A site that mixes exposed nonpolar side chains with many lysines poses two demands at once: a binder has to cover the oily surface while leaving the nearby charges either paired or in contact with water. The site examined here spanned strand, helix and loop residues of a HicA family toxin from a type II toxin-antitoxin system of Methanomicrobiales.

Target sequence: MGTRKNRAIQRALLKKGFQQHNSKDIKLTLYHNGKKTRIVTWVSHGTKEISDKLIGIMAKQLKIEKSEFEDLVDCALSEQGLIDIYLDRWIQF

Starting minibinder, 63 residues: SPPEAYIQFIRNIVEDDDVTIEHLALFYAAAQDLLAEQPPGSKIAKKAKKLLKAIRKRMKELQ

This is the structural model for those sequences.
Amino acid sequence: MGTRKNRAIQRALLKKGFQQHNSKDIKLTLYHNGKKTRIVTWVSHGTKEISDKLIGIMAKQLKIEKSEFEDLVDCALSEQGLIDIYLDRWIQF
Amino acid sequence: SPPEAYIQFIRNIVEDDDVTIEHLALFYAAAQDLLAEQPPGSKIAKKAKKLLKAIRKRMKELQ
């Protein structure tokens, strides 16, 4: 899949332990066990669709592969699945 | 316009307290790609060049 709707990405991440913080744009920060992690990504208020290139950037910000980011959005990868990836790969978060 | 909105989106991230050098490197490459898509000397090209300078400045601040 090339582009994805901005709202679909936002809603998916909010279901996966991310919290929204309003600045000039939307900042999505992963929380785990009630604590803010280092995992942060941003989406624009003004963009209806997120380009394939920006999807790749968001995946890198989450420290996962692009296919894993797309699985997260498509609910094939769970919130715990994301955390398990970090633990298994010794990614600090 | 979409390019102007994209530039402003990245500009806002550059100023965010949570931004890291790794984030900025990714957006630097994205801004370079945008610049390459624009006619030389265009309004968007000038804004993209200013953005690249702002990203480099922010990276130095975080160093």

All structures were predicted by computer, and all outcomes were calculated from the modelled interfaces rather than measured. Each mutant was made from, and compared with, the best design so far, called the incumbent. All changes were in the binder.

## Mutant 1

Asparagine in place of Asp16, with phenylalanine in place of His23, was predicted to impair binding severely. In the starting binder, loop residue Asp16 formed a salt bridge with target Lys27 and a hydrogen bond with target Trp42, while His23 in helix 2 lay against target Trp42 and Gln61. The changes removed a negative charge and a polar ring, and no reliable complex emerged to show which mattered.

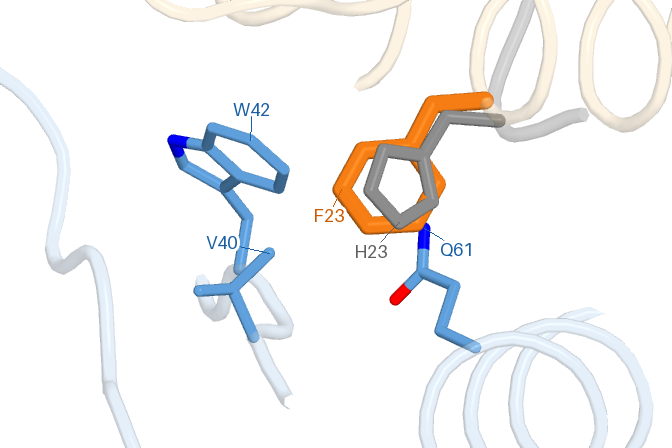
Phenylalanine (orange) in place of binder His23 (gray), with target Val40, Trp42 and Gln61 (blue). Each close-up shows one of several predicted models, with close polar atoms joined by dashes; only those that persist from model to model count as bonds in the text.

## Mutant 2

Arginine in place of Glu15, tryptophan in place of Glu22 and histidine in place of Phe27 were together computed to be highly unfavorable. Loop residue Glu15 had only grazed target Lys24, but in helix 2, Glu22 had paired with target Lys63 and Phe27 had covered target Ile57. The mutant could not be placed with confidence, perhaps because it gave up both an ion pair and nonpolar contact.

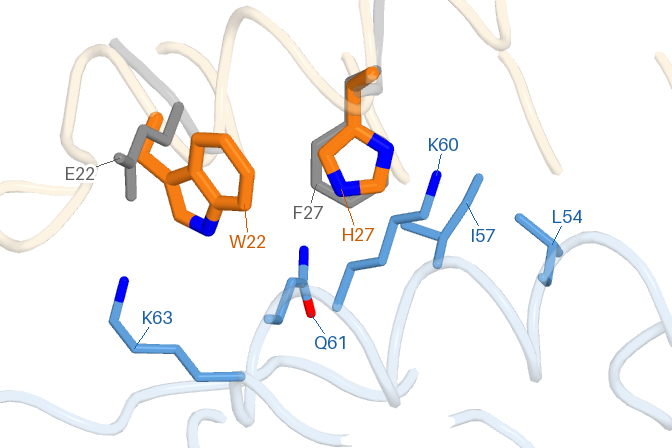
Histidine in place of binder Phe27 and tryptophan in place of Glu22, with target Ile57, Lys60 and Lys63.

## Mutant 3

Predicted binding was impaired by leucine in place of Phe9 and asparagine in place of His23. From helix 1, Phe9 had reached target Asp25, Trp42, Val43, Ser44 and Leu54; leucine kept all but Leu54. Asn23 scarcely met target Trp42 and Gln61. Although binder Asn12 settled against target Asp25, the smaller side chains probably filled the interface less well.

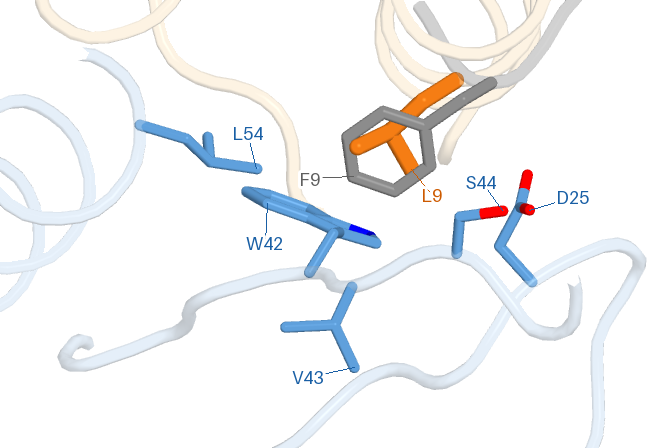
Leucine in place of binder Phe9, with target Trp42, Val43 and Leu54.

## Mutant 4

Methionine in place of Asp16 and tyrosine in place of His23 were computed to be strongly unfavorable. No dependable binding mode was found. Methionine could not reproduce the salt bridge to target Lys27, and tyrosine may have been too bulky beside target Trp42.

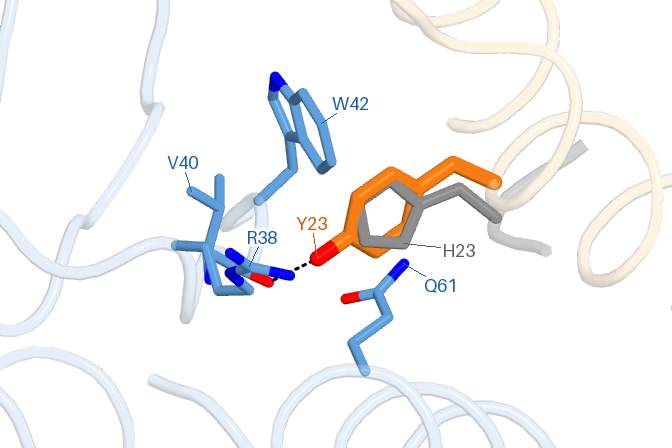
Tyrosine in place of binder His23, with target Arg38, Val40, Trp42 and Gln61.

## Mutant 5

With valine in place of Ile13 and histidine in place of Asp18, binding was predicted to be greatly impaired. Ile13 in helix 1 had rested on target Trp42, and loop residue Asp18 had paired with target Lys27 and Lys36. The complex became uncertain, plausibly through the shorter side chain, the lost charge or both.

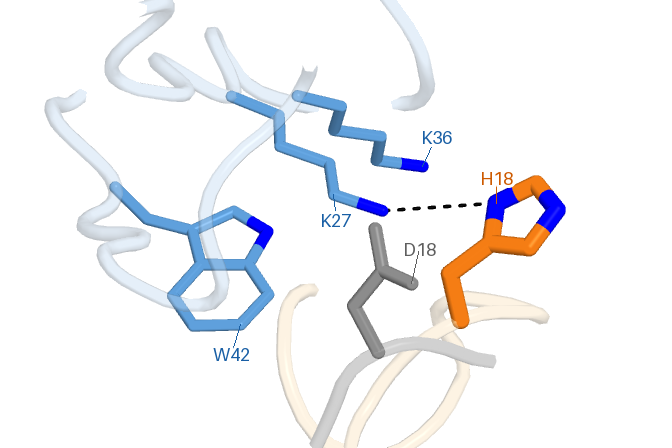
Histidine in place of binder Asp18, with target Lys27, Lys36 and Trp42.

## Mutant 6

Tryptophan in place of both Asn12 and Leu26 was predicted to impair binding sharply. Asn12 in helix 1 had touched target Lys24 and hydrogen-bonded to target Asp25; Leu26 in helix 2 had leaned on target Ile57 and Lys60. The large indole rings may not have fitted, but the modelled arrangement was too uncertain to tell.

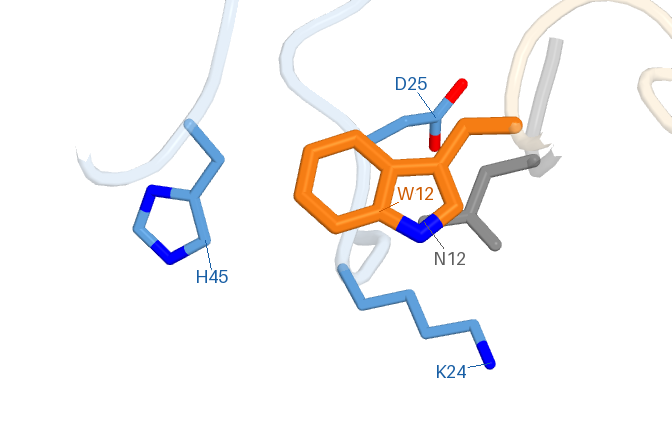
Tryptophan in place of binder Asn12, with target Lys24, Asp25 and His45.

## Mutant 7

Leucine in place of Asp16, combined with asparagine in place of His23, was computed to be very unfavorable. No credible complex formed, whereas mutant 3 had retained one with the same asparagine. This suggested a cost to replacing the carboxylate beside target Lys27 and Trp42 with hydrocarbon. The starting design remained the incumbent.

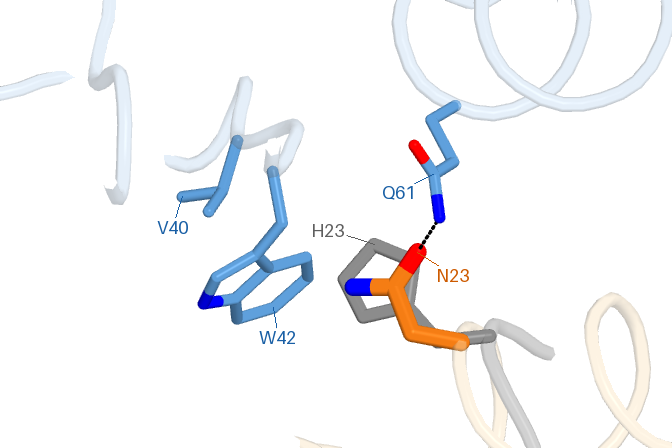
Asparagine in place of binder His23, with target Val40, Trp42 and Gln61.

## Mutant 8

Lysine in place of Pro2 and tyrosine in place of Phe9, both in helix 1, were predicted to improve binding, and this mutant became the incumbent. Lys2 brushed target Ser51, where proline had made no lasting contact. Tyr9 stayed against target Trp42 and Leu54, exchanged Asp25, Val43 and Ser44 for Ile57 and Met58, and hydrogen-bonded to the target's Gln61 and Trp42 backbone. Its hydroxyl thus appeared to anchor the ring between strand and helix.

Binder Tyr6 also engaged target Lys53, Leu54 and Ile57, while Asn12 lost target Lys24 and Asp16 lost its salt bridge to target Lys27. This comparison did not separate the two changes.

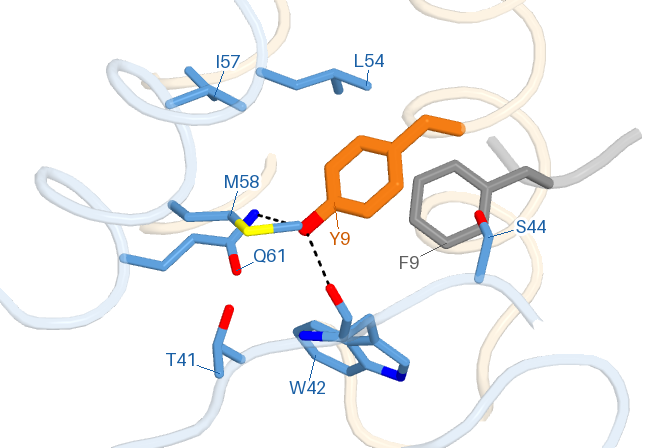
Tyrosine in place of binder Phe9, with target Trp42, Leu54, Ile57, Met58 and Gln61.

## Mutant 9

Methionine in place of Tyr9 and leucine in place of Phe27 were predicted to impair binding heavily. Methionine had no hydroxyl to offer the target's Gln61 and Trp42 backbone, and leucine removed the ring that had met target Ile57. Either loss could explain why the binder lacked a well-defined position.

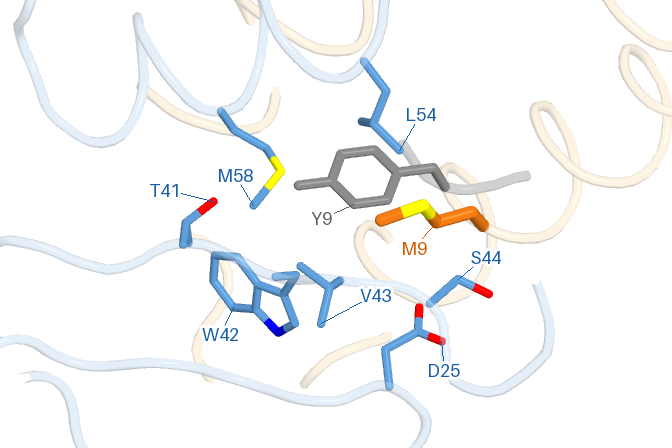
Methionine in place of binder Tyr9, with target Trp42, Leu54 and Met58.

## Mutant 10

The pairing of alanine in place of Tyr9 with methionine in place of His23 was computed to be highly unfavorable. Both original rings had lain against target Trp42, and alanine was presumably too short to reach target Leu54, Ile57 and Met58. The model gave no trustworthy new contacts.

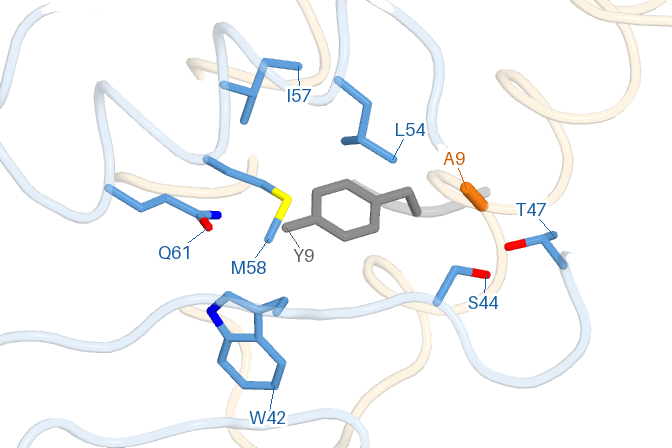
Alanine in place of binder Tyr9, with target Trp42, Leu54, Ile57 and Met58.

## Mutant 11

Tyrosine in place of Lys2, leucine in place of Tyr9 and histidine in place of Leu26 greatly impaired predicted binding. The complex was again unresolved. Lys2 had made only glancing contact, so likelier causes were the lost Tyr9 hydrogen bonds and a polar ring where Leu26 had met target Ile57, Lys60 and Gln61.

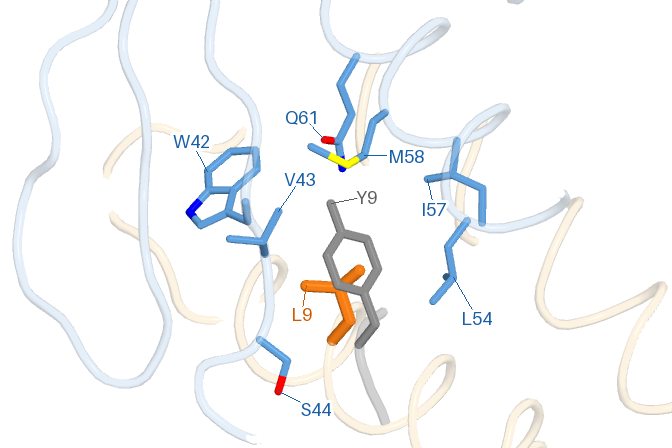
Leucine in place of binder Tyr9, with target Trp42, Leu54 and Gln61.

## Mutant 12

Phenylalanine in place of Tyr9, with glutamine in place of Glu22, was computed to be strongly unfavorable. The ring lost its hydrogen bonds and returned to its starting contacts, and neutral Gln22 let go of target Lys63. Binder Tyr6 also left target Lys53 and Ile57. Recovery of the Asp16 salt bridge to target Lys27 evidently did not compensate.

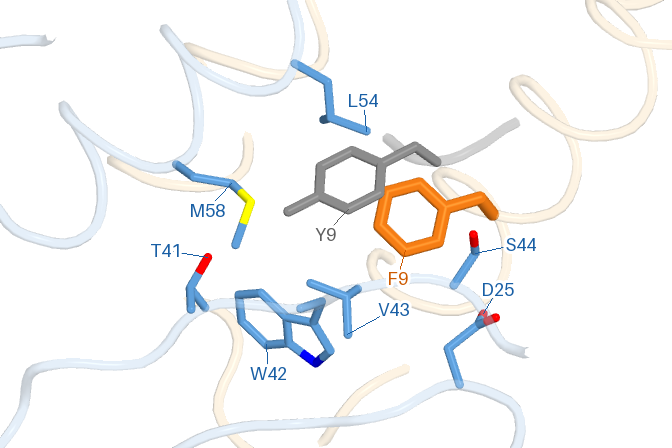
Phenylalanine in place of binder Tyr9, with target Asp25, Trp42, Val43 and Ser44.

## Mutant 13

Leucine in place of Tyr6 and arginine in place of the binder's Lys53 were computed to be favorable, and both were carried forward. Leu6 in helix 1 kept contact with target Lys53 but gave up Leu54 and Ile57; binder position 53, in helix 3, made no steady contact before or after. Elsewhere, binder Asn12 closed on target Lys24 and Asp25, and Asp16 on target Lys27. The binder may have seated differently, but contacts at the changed positions did not explain the gain.

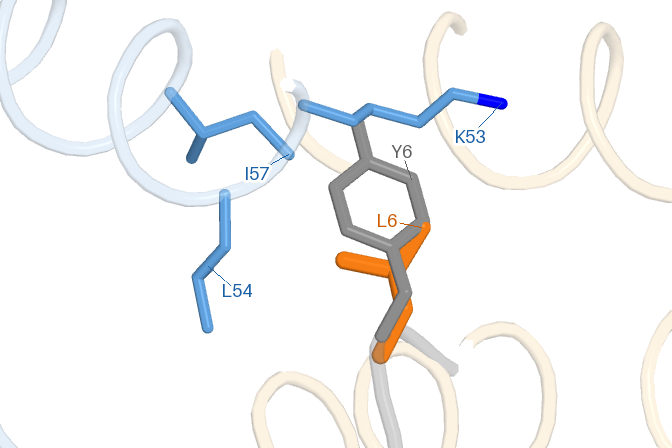
Leucine in place of binder Tyr6, with target Lys53, Leu54 and Ile57.

## Mutant 14

Lysine in place of Asp16 and aspartate in place of Glu22 were predicted to impair binding. With its charge reversed, residue 16 left target Lys27 and Trp42 to pair with target Asp25, which lost its hydrogen bond to binder Asn12. Asp22, one methylene shorter than glutamate, no longer reached target Lys63. New contacts, including a hydrogen bond from binder His23 to the target's Val40 backbone, may have limited the damage.

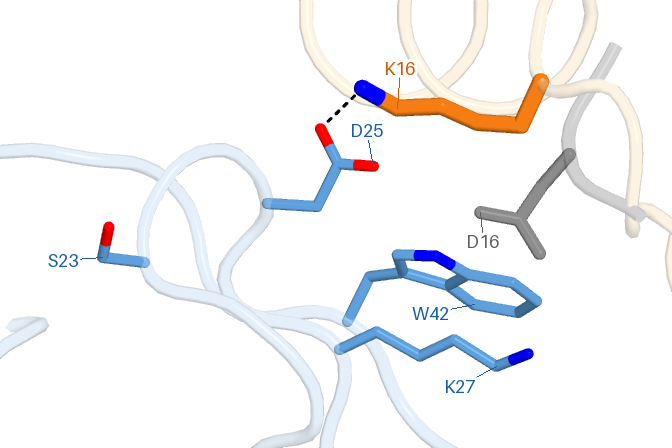
Lysine in place of binder Asp16, with target Asp25, Lys27 and Trp42.

## Mutant 15

For methionine in place of Tyr9 and aspartate in place of Leu26, the computed effect was very unfavorable. Met9 touched target Trp42, Val43 and Leu54 but made none of tyrosine's hydrogen bonds. Asp26 gained a salt bridge to target Lys60 and lost target Ile57. The new ion pair seemed a poor exchange for those hydrogen bonds and nonpolar packing.

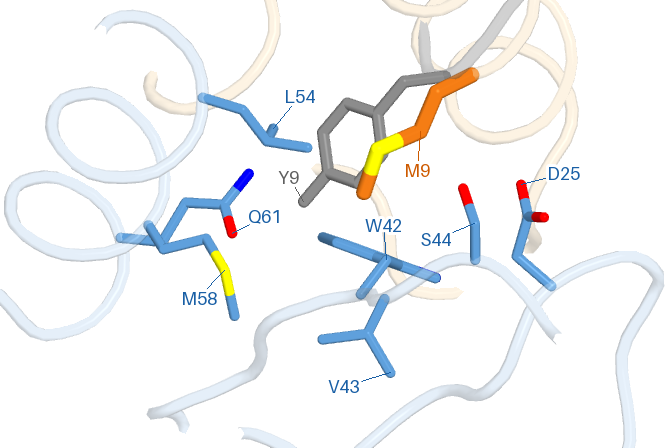
Methionine in place of binder Tyr9, with target Trp42, Val43 and Leu54.

## Mutant 16

Phenylalanine in place of Tyr9 and lysine in place of Arg11 were predicted to impair binding severely. The ring again shifted toward target Asp25, Val43 and Ser44, without hydrogen bonds. Binder Lys2 and Leu6 lost their contacts, although Asp33 paired with target Lys53. Position 11 in helix 1 kept its charge and had no steady target contact in either form, making this the clearest, if not fully isolated, evidence for the tyrosine hydroxyl.

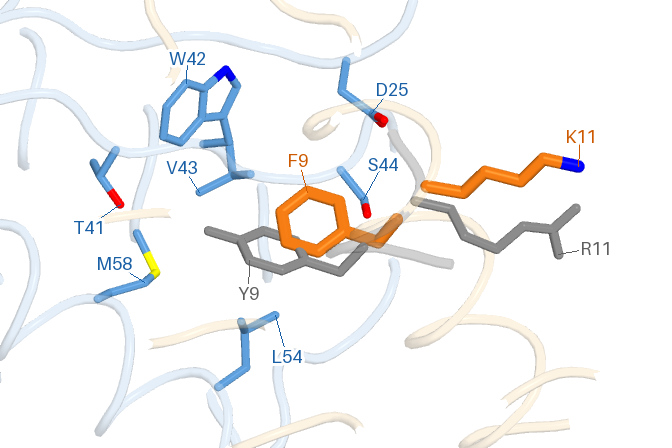
Phenylalanine in place of binder Tyr9 and lysine in place of Arg11, with target Asp25, Trp42 and Leu54.

## Mutant 17

Glutamate in place of Asp17, tyrosine in place of Phe27 and arginine in place of Lys46 were predicted to improve binding, and all were kept. Tyr27 traded contact with target Ile57 for a hydrogen bond to target Gln61. Loop residue Glu17 just reached target Lys27, unlike aspartate, and position 46 in helix 3 stayed out of the interface. Binder Tyr9 also gained contact with target Met58, and Val19 with target Trp42. The new hydrogen bond was a plausible contributor, though it was not tested alone.

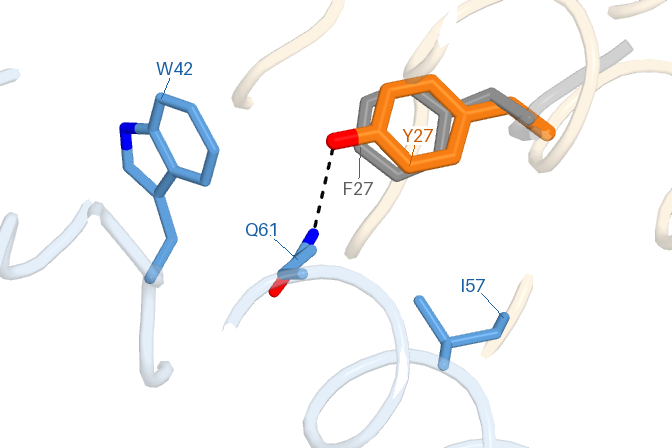
Tyrosine in place of binder Phe27, with target Trp42, Ile57 and Gln61.

## The resulting design and its interface

Mutant 17 was the best design overall, combining the changes of mutants 8, 13 and 17, and was predicted to bind far better than the starting design.

Final sequence: SKPEALIQYIRNIVEDEDVTIEHLALYYAAAQDLLAEQPPGSKIARKAKKLLRAIRKRMKELQ

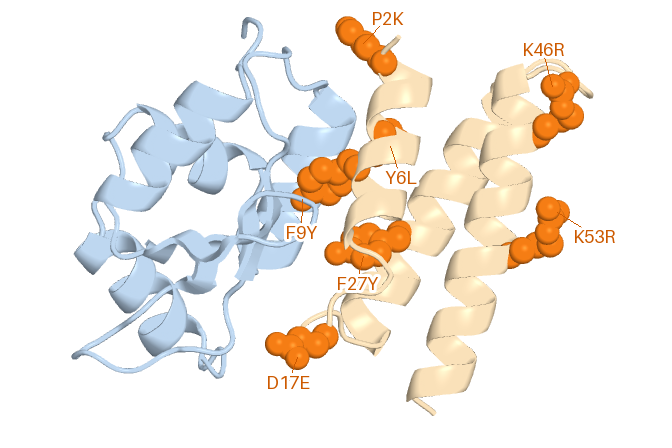
The whole final complex, with the target pale blue, the binder pale orange and side chains that differ from the start as orange spheres.

The predictions favored an interface built around target Trp42 and Gln61. Binder position 9 preferred tyrosine, whose ring covered target Trp42, Leu54 and Met58 while it hydrogen-bonded to Gln61 and the Trp42 backbone. Binder Ile13, Val19 and His23 also surrounded target Trp42, Leu26 supplied nonpolar contact with target Ile57 and Lys60, and Tyr27 offered Gln61 another polar partner. Around this core, the best design kept Asn12 against target Asp25, aspartates at 16 and 18 against target Lys27, and a glutamate at 22 long enough to reach target Lys63.

Because changes always came in combination, the individual preferences remained inferences. The predictions argued against replacing Tyr9 with a side chain lacking its hydroxyl, removing the acidic residues at 16, 18 or 22, shortening Ile13 or Glu22, exchanging His23, placing tryptophan at 12 and 26, or making position 26 polar.